The target is a DUF4276 family protein from Veillonella: MVPLLPPLKDNKKIYIICEGSEEYDYLNQLKLLNVWSDVYDITLRDAKGNGNLYPIYQNVYQKGNYDLVVIVCDTEKKPHEQFNDICCKVNSLHACELASQHVVMFTNPCTMQVILLHWDTSVRLQTPSKRRSATYIEKYTGIQDYSAKESQRTQLVSNITKESYRTMMNGAKQLGMDEALINSTNLHVFFAQLEQPDTNWIDEINKLIES

The starting binder is a nanobody, numbered sequentially along its chain: EVQLVESGGGLVQPGGSLRLSCAASGRTISTDTMAWYRQAPGKGRELVAGIFRDDRTYYADSVKGRFTISRDNAKNTLYLQMNSLRPEDTAVYYCVAAPRARGMLIMKAEEAYDYWGQGTLVTVSS

Modelled complex:
Amino acid sequence: MVPLLPPLKDNKKIYIICEGSEEYDYLNQLKLLNVWSDVYDITLRDAKGNGNLYPIYQNVYQKGNYDLVVIVCDTEKKPHEQFNDICCKVNSLHACELASQHVVMFTNPCTMQVILLHWDTSVRLQTPSKRRSATYIEKYTGIQDYSAKESQRTQLVSNITKESYRTMMNGAKQLGMDEALINSTNLHVFFAQLEQPDTNWIDEINKLIES
Amino acid sequence: EVQLVESGGGLVQPGGSLRLSCAASGRTISTDTMAWYRQAPGKGRELVAGIFRDDRTYYADSVKGRFTISRDNAKNTLYLQMNSLRPEDTAVYYCVAAPRARGMLIMKAEEAYDYWGQGTLVTVSS
Repeated sequence: MVPLLPPLKDNKKIYIICEGSEEYDYLNQLKLLNVWSDVYDITLRDAKGNGNLYPIYQNVYQKGNYDLVVIVCDTEKKPHEQFNDICCKVNSLHACELASQHVVMFTNPCTMQVILLHWDTSVRLQTPSKRRSATYIEKYTGIQDYSAKESQRTQLVSNITKESYRTMMNGAKQLGMDEALINSTNLHVFFAQLEQPDTNWIDEINKLIES
Repeated sequence: EVQLVESGGGLVQPGGSLRLSCAASGRTISTDTMAWYRQAPGKGRELVAGIFRDDRTYYADSVKGRFTISRDNAKNTLYLQMNSLRPEDTAVYYCVAAPRARGMLIMKAEEAYDYWGQGTLVTVSS
């Protein structure tokens, strides 16, 4: 592996654990578009499934090599058993009842709700069903029969631009922020912090999840 | 109907102290995330201090060491003790509440708060 540029400054290191390939490809595209401040050194990890999110979080957090470790995942269908289990385990790891509120980024029903806002800020997914998403994706991008195959994911995120990112950020403010309510997310709040060169919010989160 | 009513604002000299109160009615605040926001003339609203339902607290850098947020569940009241006041603390102060735990709740997201008080003016001037 060839080293990139030597560090010119003491960047904050953020490790983001994505539930699956769709979240990973989306966040990687945003990173490549340079929509966030260069004071953050962002590492993305595809957990390859919901069941791996907490074990990776625990391992990476306990090694202590990053200034912040976060999880990005879907709440899925009610009663959100897998999501709630991840949150409970994160809370237990930190011995802090509300720790997961600060380090688990969610979208109800799924991350595609946020992705689709790049093209239509009025879209509201009724379920996490990929069939419904495929209809919207064809309408906005021309991709037929979207099923999250690698070539389709690459094509989907290639349609995202700096301009559409701003559209999505504005549209996401109209969503809820309660993980129990459909069409809710905190991703845009996390992204807004990544846009800012003031890194103090990382230290404040670490205070809220530690003693 | 849920109401948050602030009181305790006023005119104070630099270096002085004030204690703001926020009396809540229509809901019990013991399980809410609550905060104080302020808006200086001609500026946007900014988060000053917050308290989570587990009583962990957050303070903006500009007020750390000078302001203390607290909650009295028996009186259903939120407080902001403001010491060593400076002219730049002049603003309308708002009490805000968000029921139930949220995911990653970065306190600076105004849209996370369902309930807002009417505000109380604090003026710090000679």

The site is mostly helical, with hydrophobic target residues such as L98, V189, I205 and L208, polar ones such as H102 and E204, and a loop bearing M177 and D178. The nanobody meets it mainly through CDR2 and CDR3. All structures and effects on binding here are computed predictions, not measurements. Each step mutates the running best, initially the starting binder.

Which way does F52Y/R100E/A112R shift affinity for the target? Sharply downward, by prediction. In the starting binder, F52 rests against target H102 and L208, R100 forms a salt bridge with target D178, and A112 touches target M177. The variant cannot be placed reliably. Glutamate may repel D178, and the two larger side chains may crowd their neighbours, but no single mutation can be blamed.

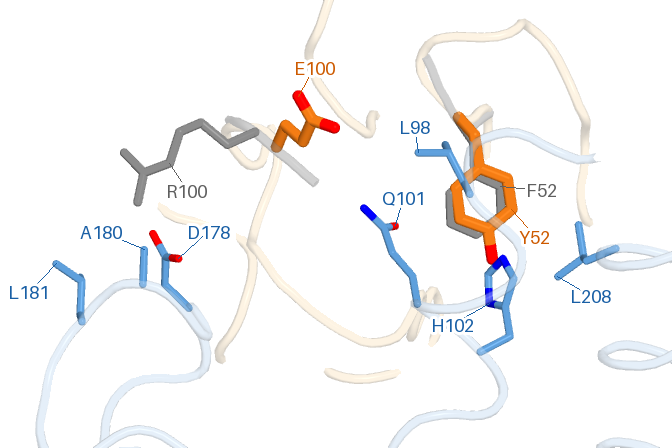
F52Y and R100E near target H102, D178 and L208, with old side chains gray, new ones orange and target residues blue. Only one of the repeated predictions is pictured each time, with dashes for its possible hydrogen bonds; only those that persist from model to model count as bonds in the text.

If M104L goes into the binder, is the complex more or less stable? It is predicted to be much more stable, and this becomes the running best. In CDR3, methionine touches target I205, whereas leucine lies against target E204, I205 and L208 and makes a backbone hydrogen bond to target H102. The branched side chain probably fits this helical surface better, outweighing a lost hydrogen bond from binder E111 to target H188.

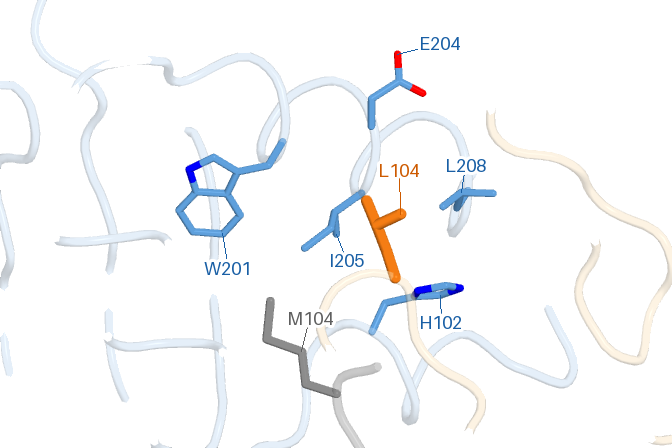
M104L with target H102, E204, I205 and L208.

True or false: with F52S, the binder no longer binds as well as the running best. True; predicted binding is far weaker. The CDR2 ring that covers target H102 and L208 is gone, and no dependable arrangement of the complex emerges. Serine is presumably too small and polar to replace it.

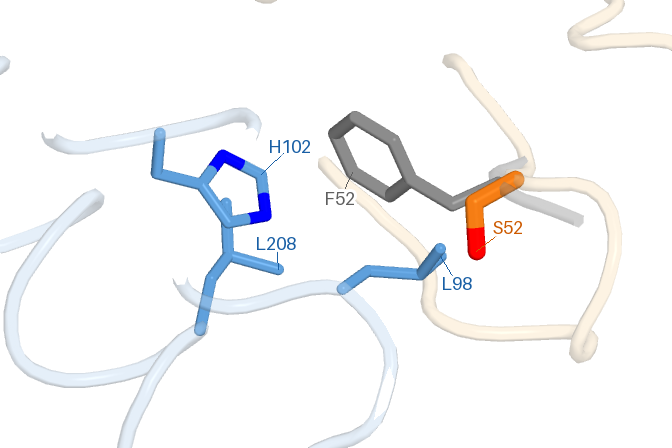
F52S with target L98, H102 and L208.

Where does F52Y/L105D/I106W take affinity? Likely far downward. Beyond changing F52, it alters two CDR3 residues: L105, nestled among target M105, F190, Q193, W201 and I205, and I106, against target M177 and N186. The variant's position on the target is uncertain. Burying aspartate in a largely hydrophobic pocket is a plausible cost, though either new aromatic side chain could contribute.

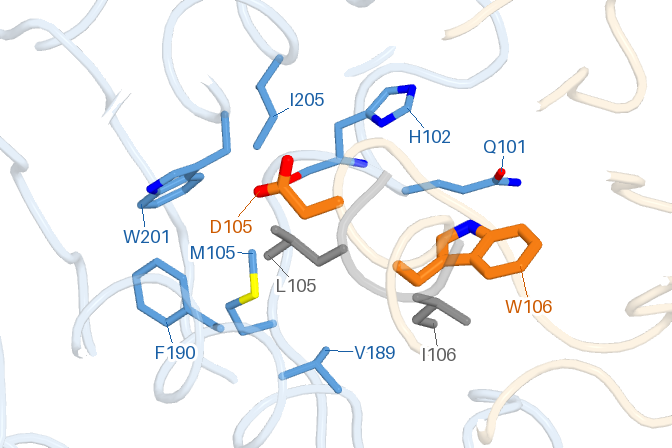
L105D and I106W with target M105, F190, W201 and I205.

Would Y113F make the complex more or less stable? More stable in the model, so it joins M104L in the running best. Neither tyrosine nor phenylalanine at this CDR3 position keeps a consistent contact with the target. Binder A101 gains packing against target Q101, but the contacts do not explain how removing the hydroxyl helps.

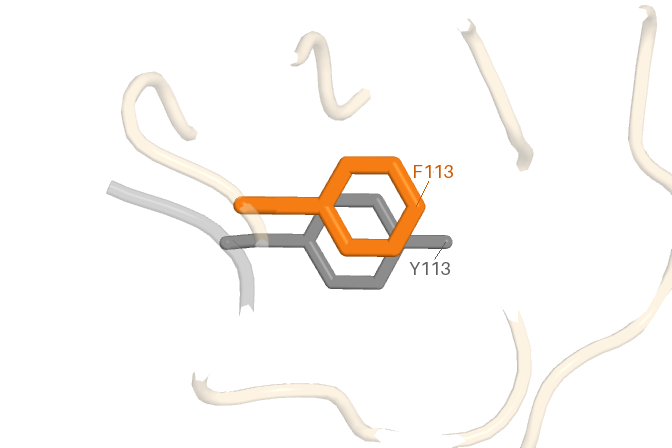
Y113F, with no target residue near enough to be drawn.

True or false: R56K weakens binding relative to the running best. False; predicted binding is about the same, and the running best stands. Both CDR2 residues touch target L208 and hydrogen-bond to the backbone of target L208 and E210. Arginine's additional contact with target C96 seems dispensable.

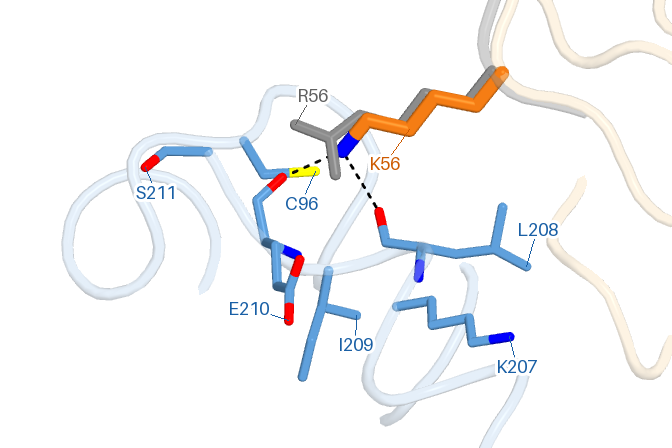
R56K with target C96, L208 and E210.

In which direction does R53S move affinity? Neither; it likely stays about level, and the mutation is not kept. In the running best, this CDR2 arginine only grazes target E97 and L98, and serine still brushes L98. There appears to be little to lose here, although binder A101 also slips off target Q101.

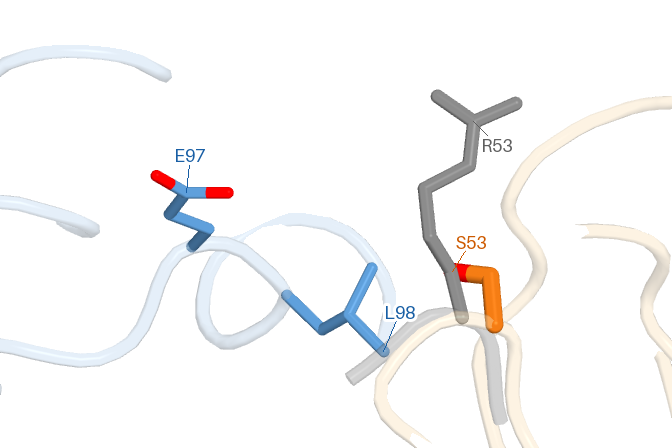
R53S with target E97 and L98.

With K108V in the binder, is the complex more or less stable? Much less stable, the prediction says. K108 in CDR3 lies against target Q193, and with valine no trustworthy binding mode appears. A long, charged side chain may suit this spot or support the loop's shape, but that modest contact hardly explains so large a drop.

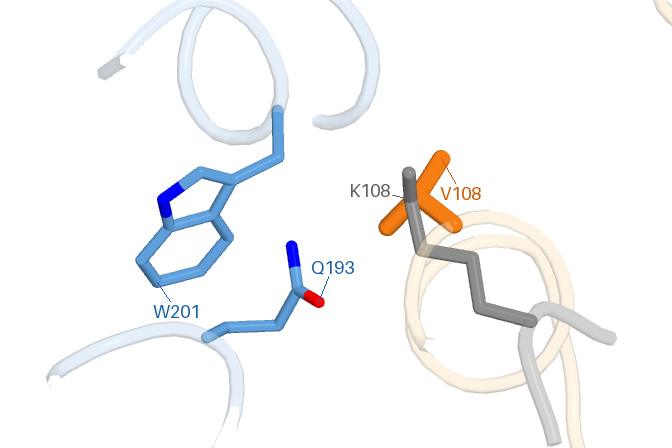
K108V with target Q193 and W201.

True or false: R56K/R102L/I106A binds less well than the running best. False; it is predicted to bind better, and all three mutations carry forward. K56 keeps the hydrogen bonds to the target backbone. In CDR3, R102 gives up a salt bridge with target E179 and a hydrogen bond to the backbone of target M177, while its replacement just reaches target Q101. Shrinking I106 trades packing on target M177 and N186 for light contact with M177 and V189.

Elsewhere, binder E111 gains contact with target K173 and regains its bond to target H188, while binder L105 loses target M105. The loop may be settling differently. Since R56K alone changes little, the CDR3 pair probably matters, but their effects cannot be separated.

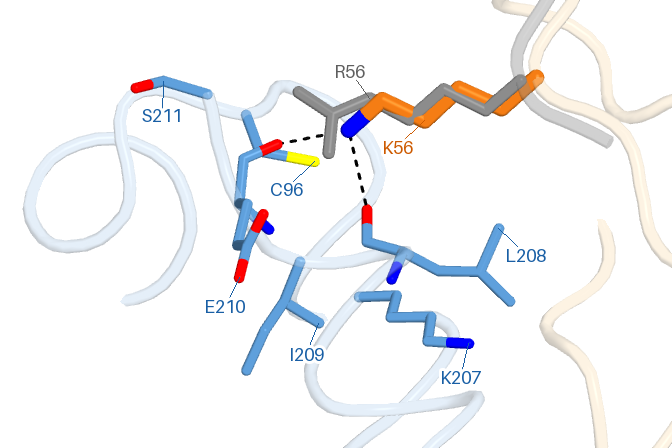
R56K with target C96, K207, L208 and E210.

Does A101S push affinity up or down? Neither appreciably, by prediction, so alanine stays. Both side chains at this CDR3 position sit against target Q101, whose polar surroundings seem to accept a hydroxyl without rewarding it.

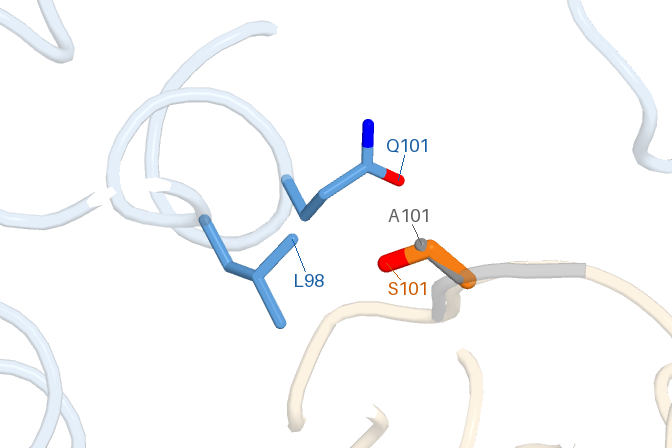
A101S with target L98 and Q101.

If L105I goes in, does the complex gain or lose stability? Modelled stability is about equal, and leucine stays. Isoleucine keeps the contacts with target V189, F190, Q193, W201 and I205 and adds target M105. The pocket apparently accepts either hydrophobic shape.

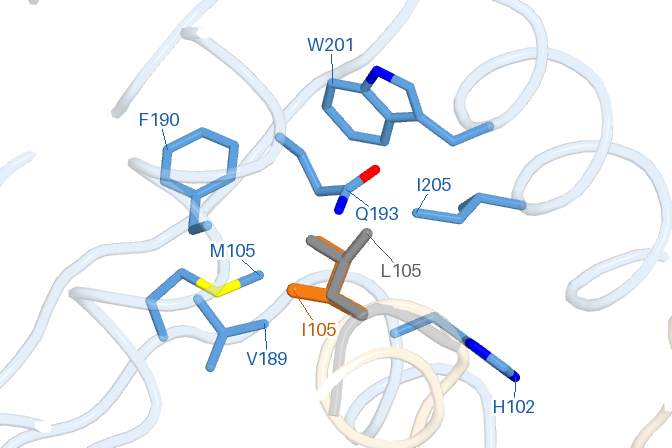
L105I with target M105, V189, F190, W201 and I205.

True or false: L102N/G103H/L105I loosens the binder's hold. True; it is expected to bind far less well. L102 and G103 in CDR3 only skim the target, whereas N102 presses on target L98 and Q101, and H103 on target Q101 and H102. Meanwhile, binder residue 105 loses target W201, and binder A101 loses target Q101. As L105I alone is tolerated, the other mutations may distort the loop despite their added contacts.

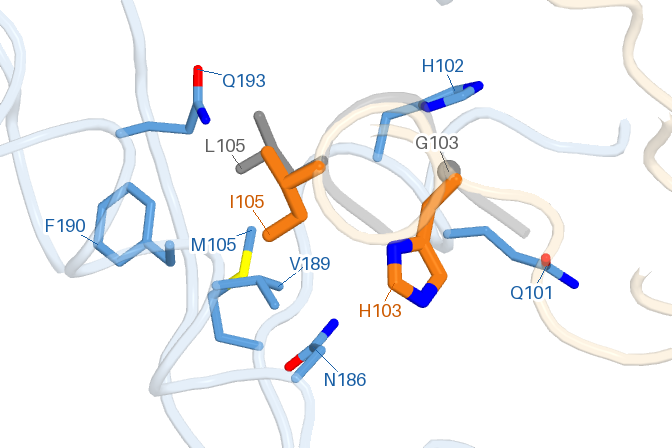
L105I and G103H with target Q101, H102, M105 and F190.

Which way does affinity go with A106G? Likely neither way, and the running best is unchanged. Glycine, like alanine, only brushes target M177 and V189, so the methyl group seems to add little. Binder L104 picks up target W201 without evident benefit.

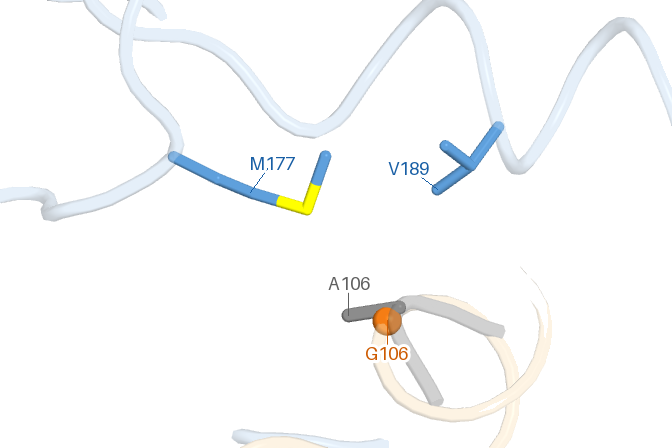
A106G with target M177 and V189.

Is the complex more or less stable with D54F/L102D/K108V? Far less stable, as computed. In CDR2, F54 adds target E97 to the L98 contact that aspartate makes. D102 settles against target L98 and Q101, where leucine only grazes Q101, and residue 108 shifts its faint contacts from target Q193 and W201 to V189 and Q193. Binder A101 and L104 lose target Q101 and E204, respectively. K108V is a suspect, given its earlier result alone, but the others may share the cost.

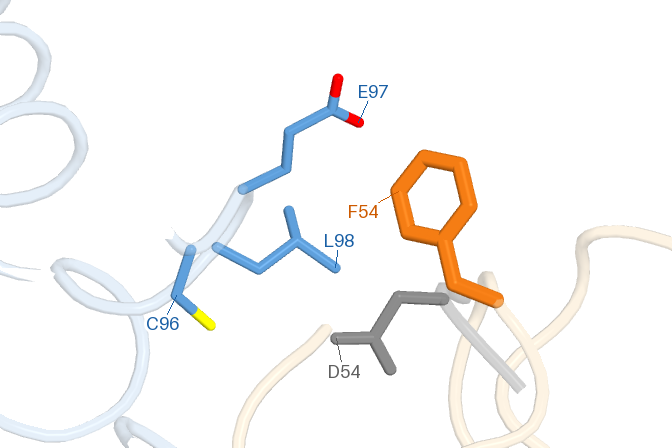
D54F with target C96, E97 and L98.

True or false: with L105K, binding falls short of the running best. True, and by a wide predicted margin. Leucine fills the pocket lined by target V189, F190, W201 and I205, while the lysine variant cannot be positioned with confidence. As with the variant containing L105D, burying a charge is the likely problem.

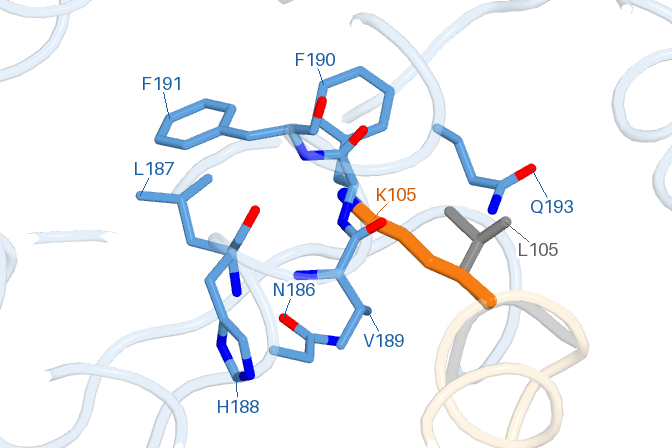
L105K with target V189, F190 and Q193.

How does Y58H shift affinity? Probably very little, by prediction, and tyrosine stays. Y58 in CDR2 leans on target E204, which histidine scarcely reaches. Framework residue D61 also ceases to sit near the like-charged target E204, which might offset the lost packing.

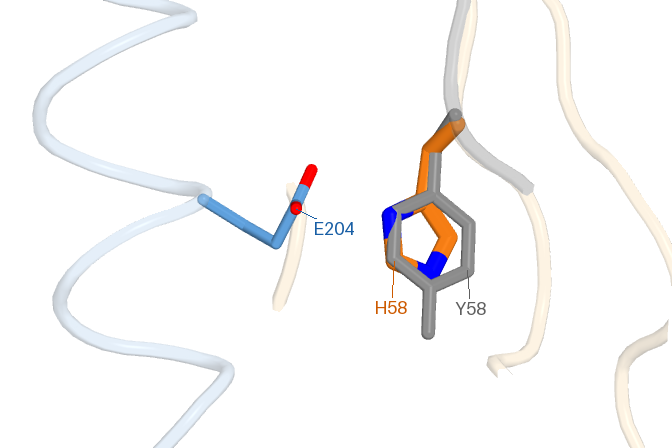
Y58H with target E204.

Would R53S/A101S/A106G leave the complex more or less stable? About equally stable in the model, so none is adopted. Before and after, binder residue 53 grazes target L98, 101 rests on target Q101, and 106 skims target M177 and V189. Mutations tolerated singly are here tolerated together.

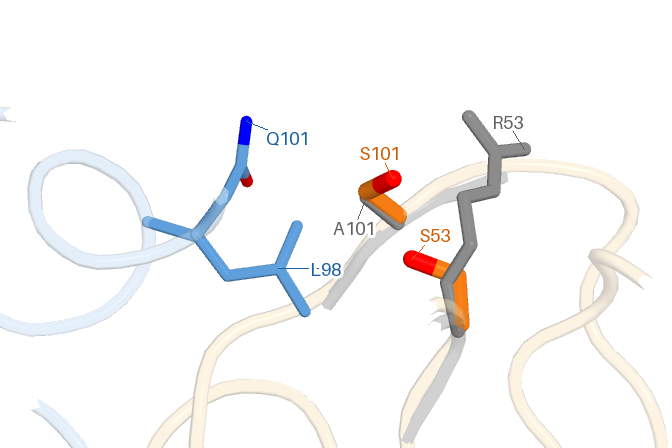
A101S and R53S with target L98 and Q101.

True or false: K56G/L104K/A109V binds less well than the running best. True; predicted binding is far poorer, with no reliable placement on the target. Glycine removes the side chain that reaches the backbone of target L208 and E210, lysine brings charge to where L104 meets target I205 and L208, and valine adds bulk where A109 in CDR3 meets target V189. Any of these could be costly.

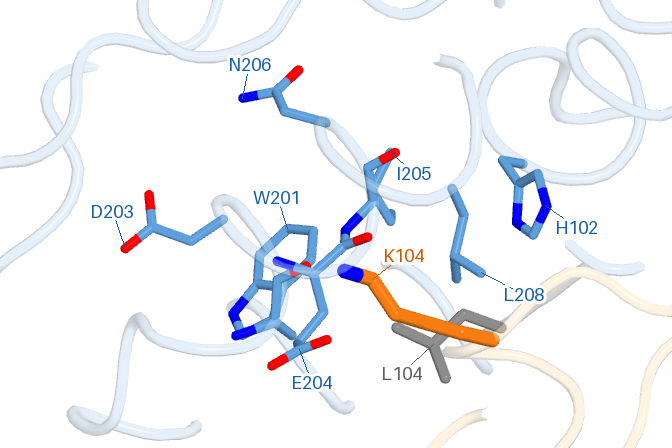
L104K with target H102, E204, I205 and L208.

The best design overall carries R56K/R102L/M104L/I106A/Y113F and is predicted to bind far better than the start: EVQLVESGGGLVQPGGSLRLSCAASGRTISTDTMAWYRQAPGKGRELVAGIFRDDKTYYADSVKGRFTISRDNAKNTLYLQMNSLRPEDTAVYYCVAAPRALGLLAMKAEEAFDYWGQGTLVTVSS

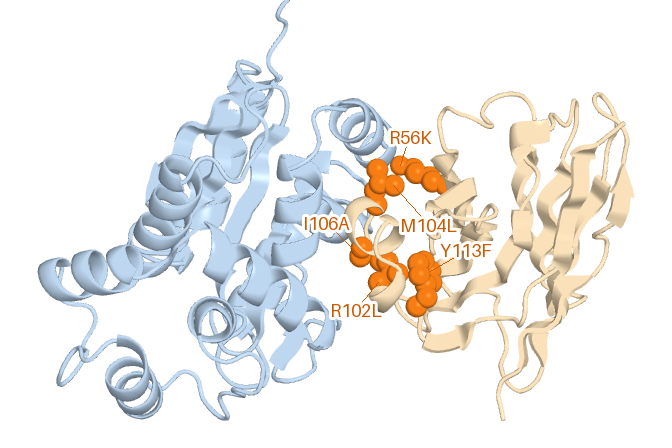
The final complex, with the target pale blue, the binder pale orange and side chains that differ from the start as orange spheres.

Against this target, the predictions favor a hydrophobic centre in CDR3: leucine at 104 against target I205 and L208, and leucine or isoleucine at 105 among target V189, F190, W201 and I205. In CDR2, they favor phenylalanine at 52 over target H102 and L208, and lysine or arginine at 56 to reach the target backbone. Around this centre, the best design pairs binder R100 with target D178, binder K64 with target E204, and binder E111 with target H188, though none of these pairings is tested alone. Lysine at 108 and phenylalanine at 113 are preferred for reasons the contacts leave unclear.

Binder positions 53, 58, 101 and 106 tolerate the smaller or similar side chains tried. The predictions argue against charge at 105, serine at 52 and valine at 108 and, less certainly because other mutations accompany them, against charge at 104, bulk at 103 and an acid at 100.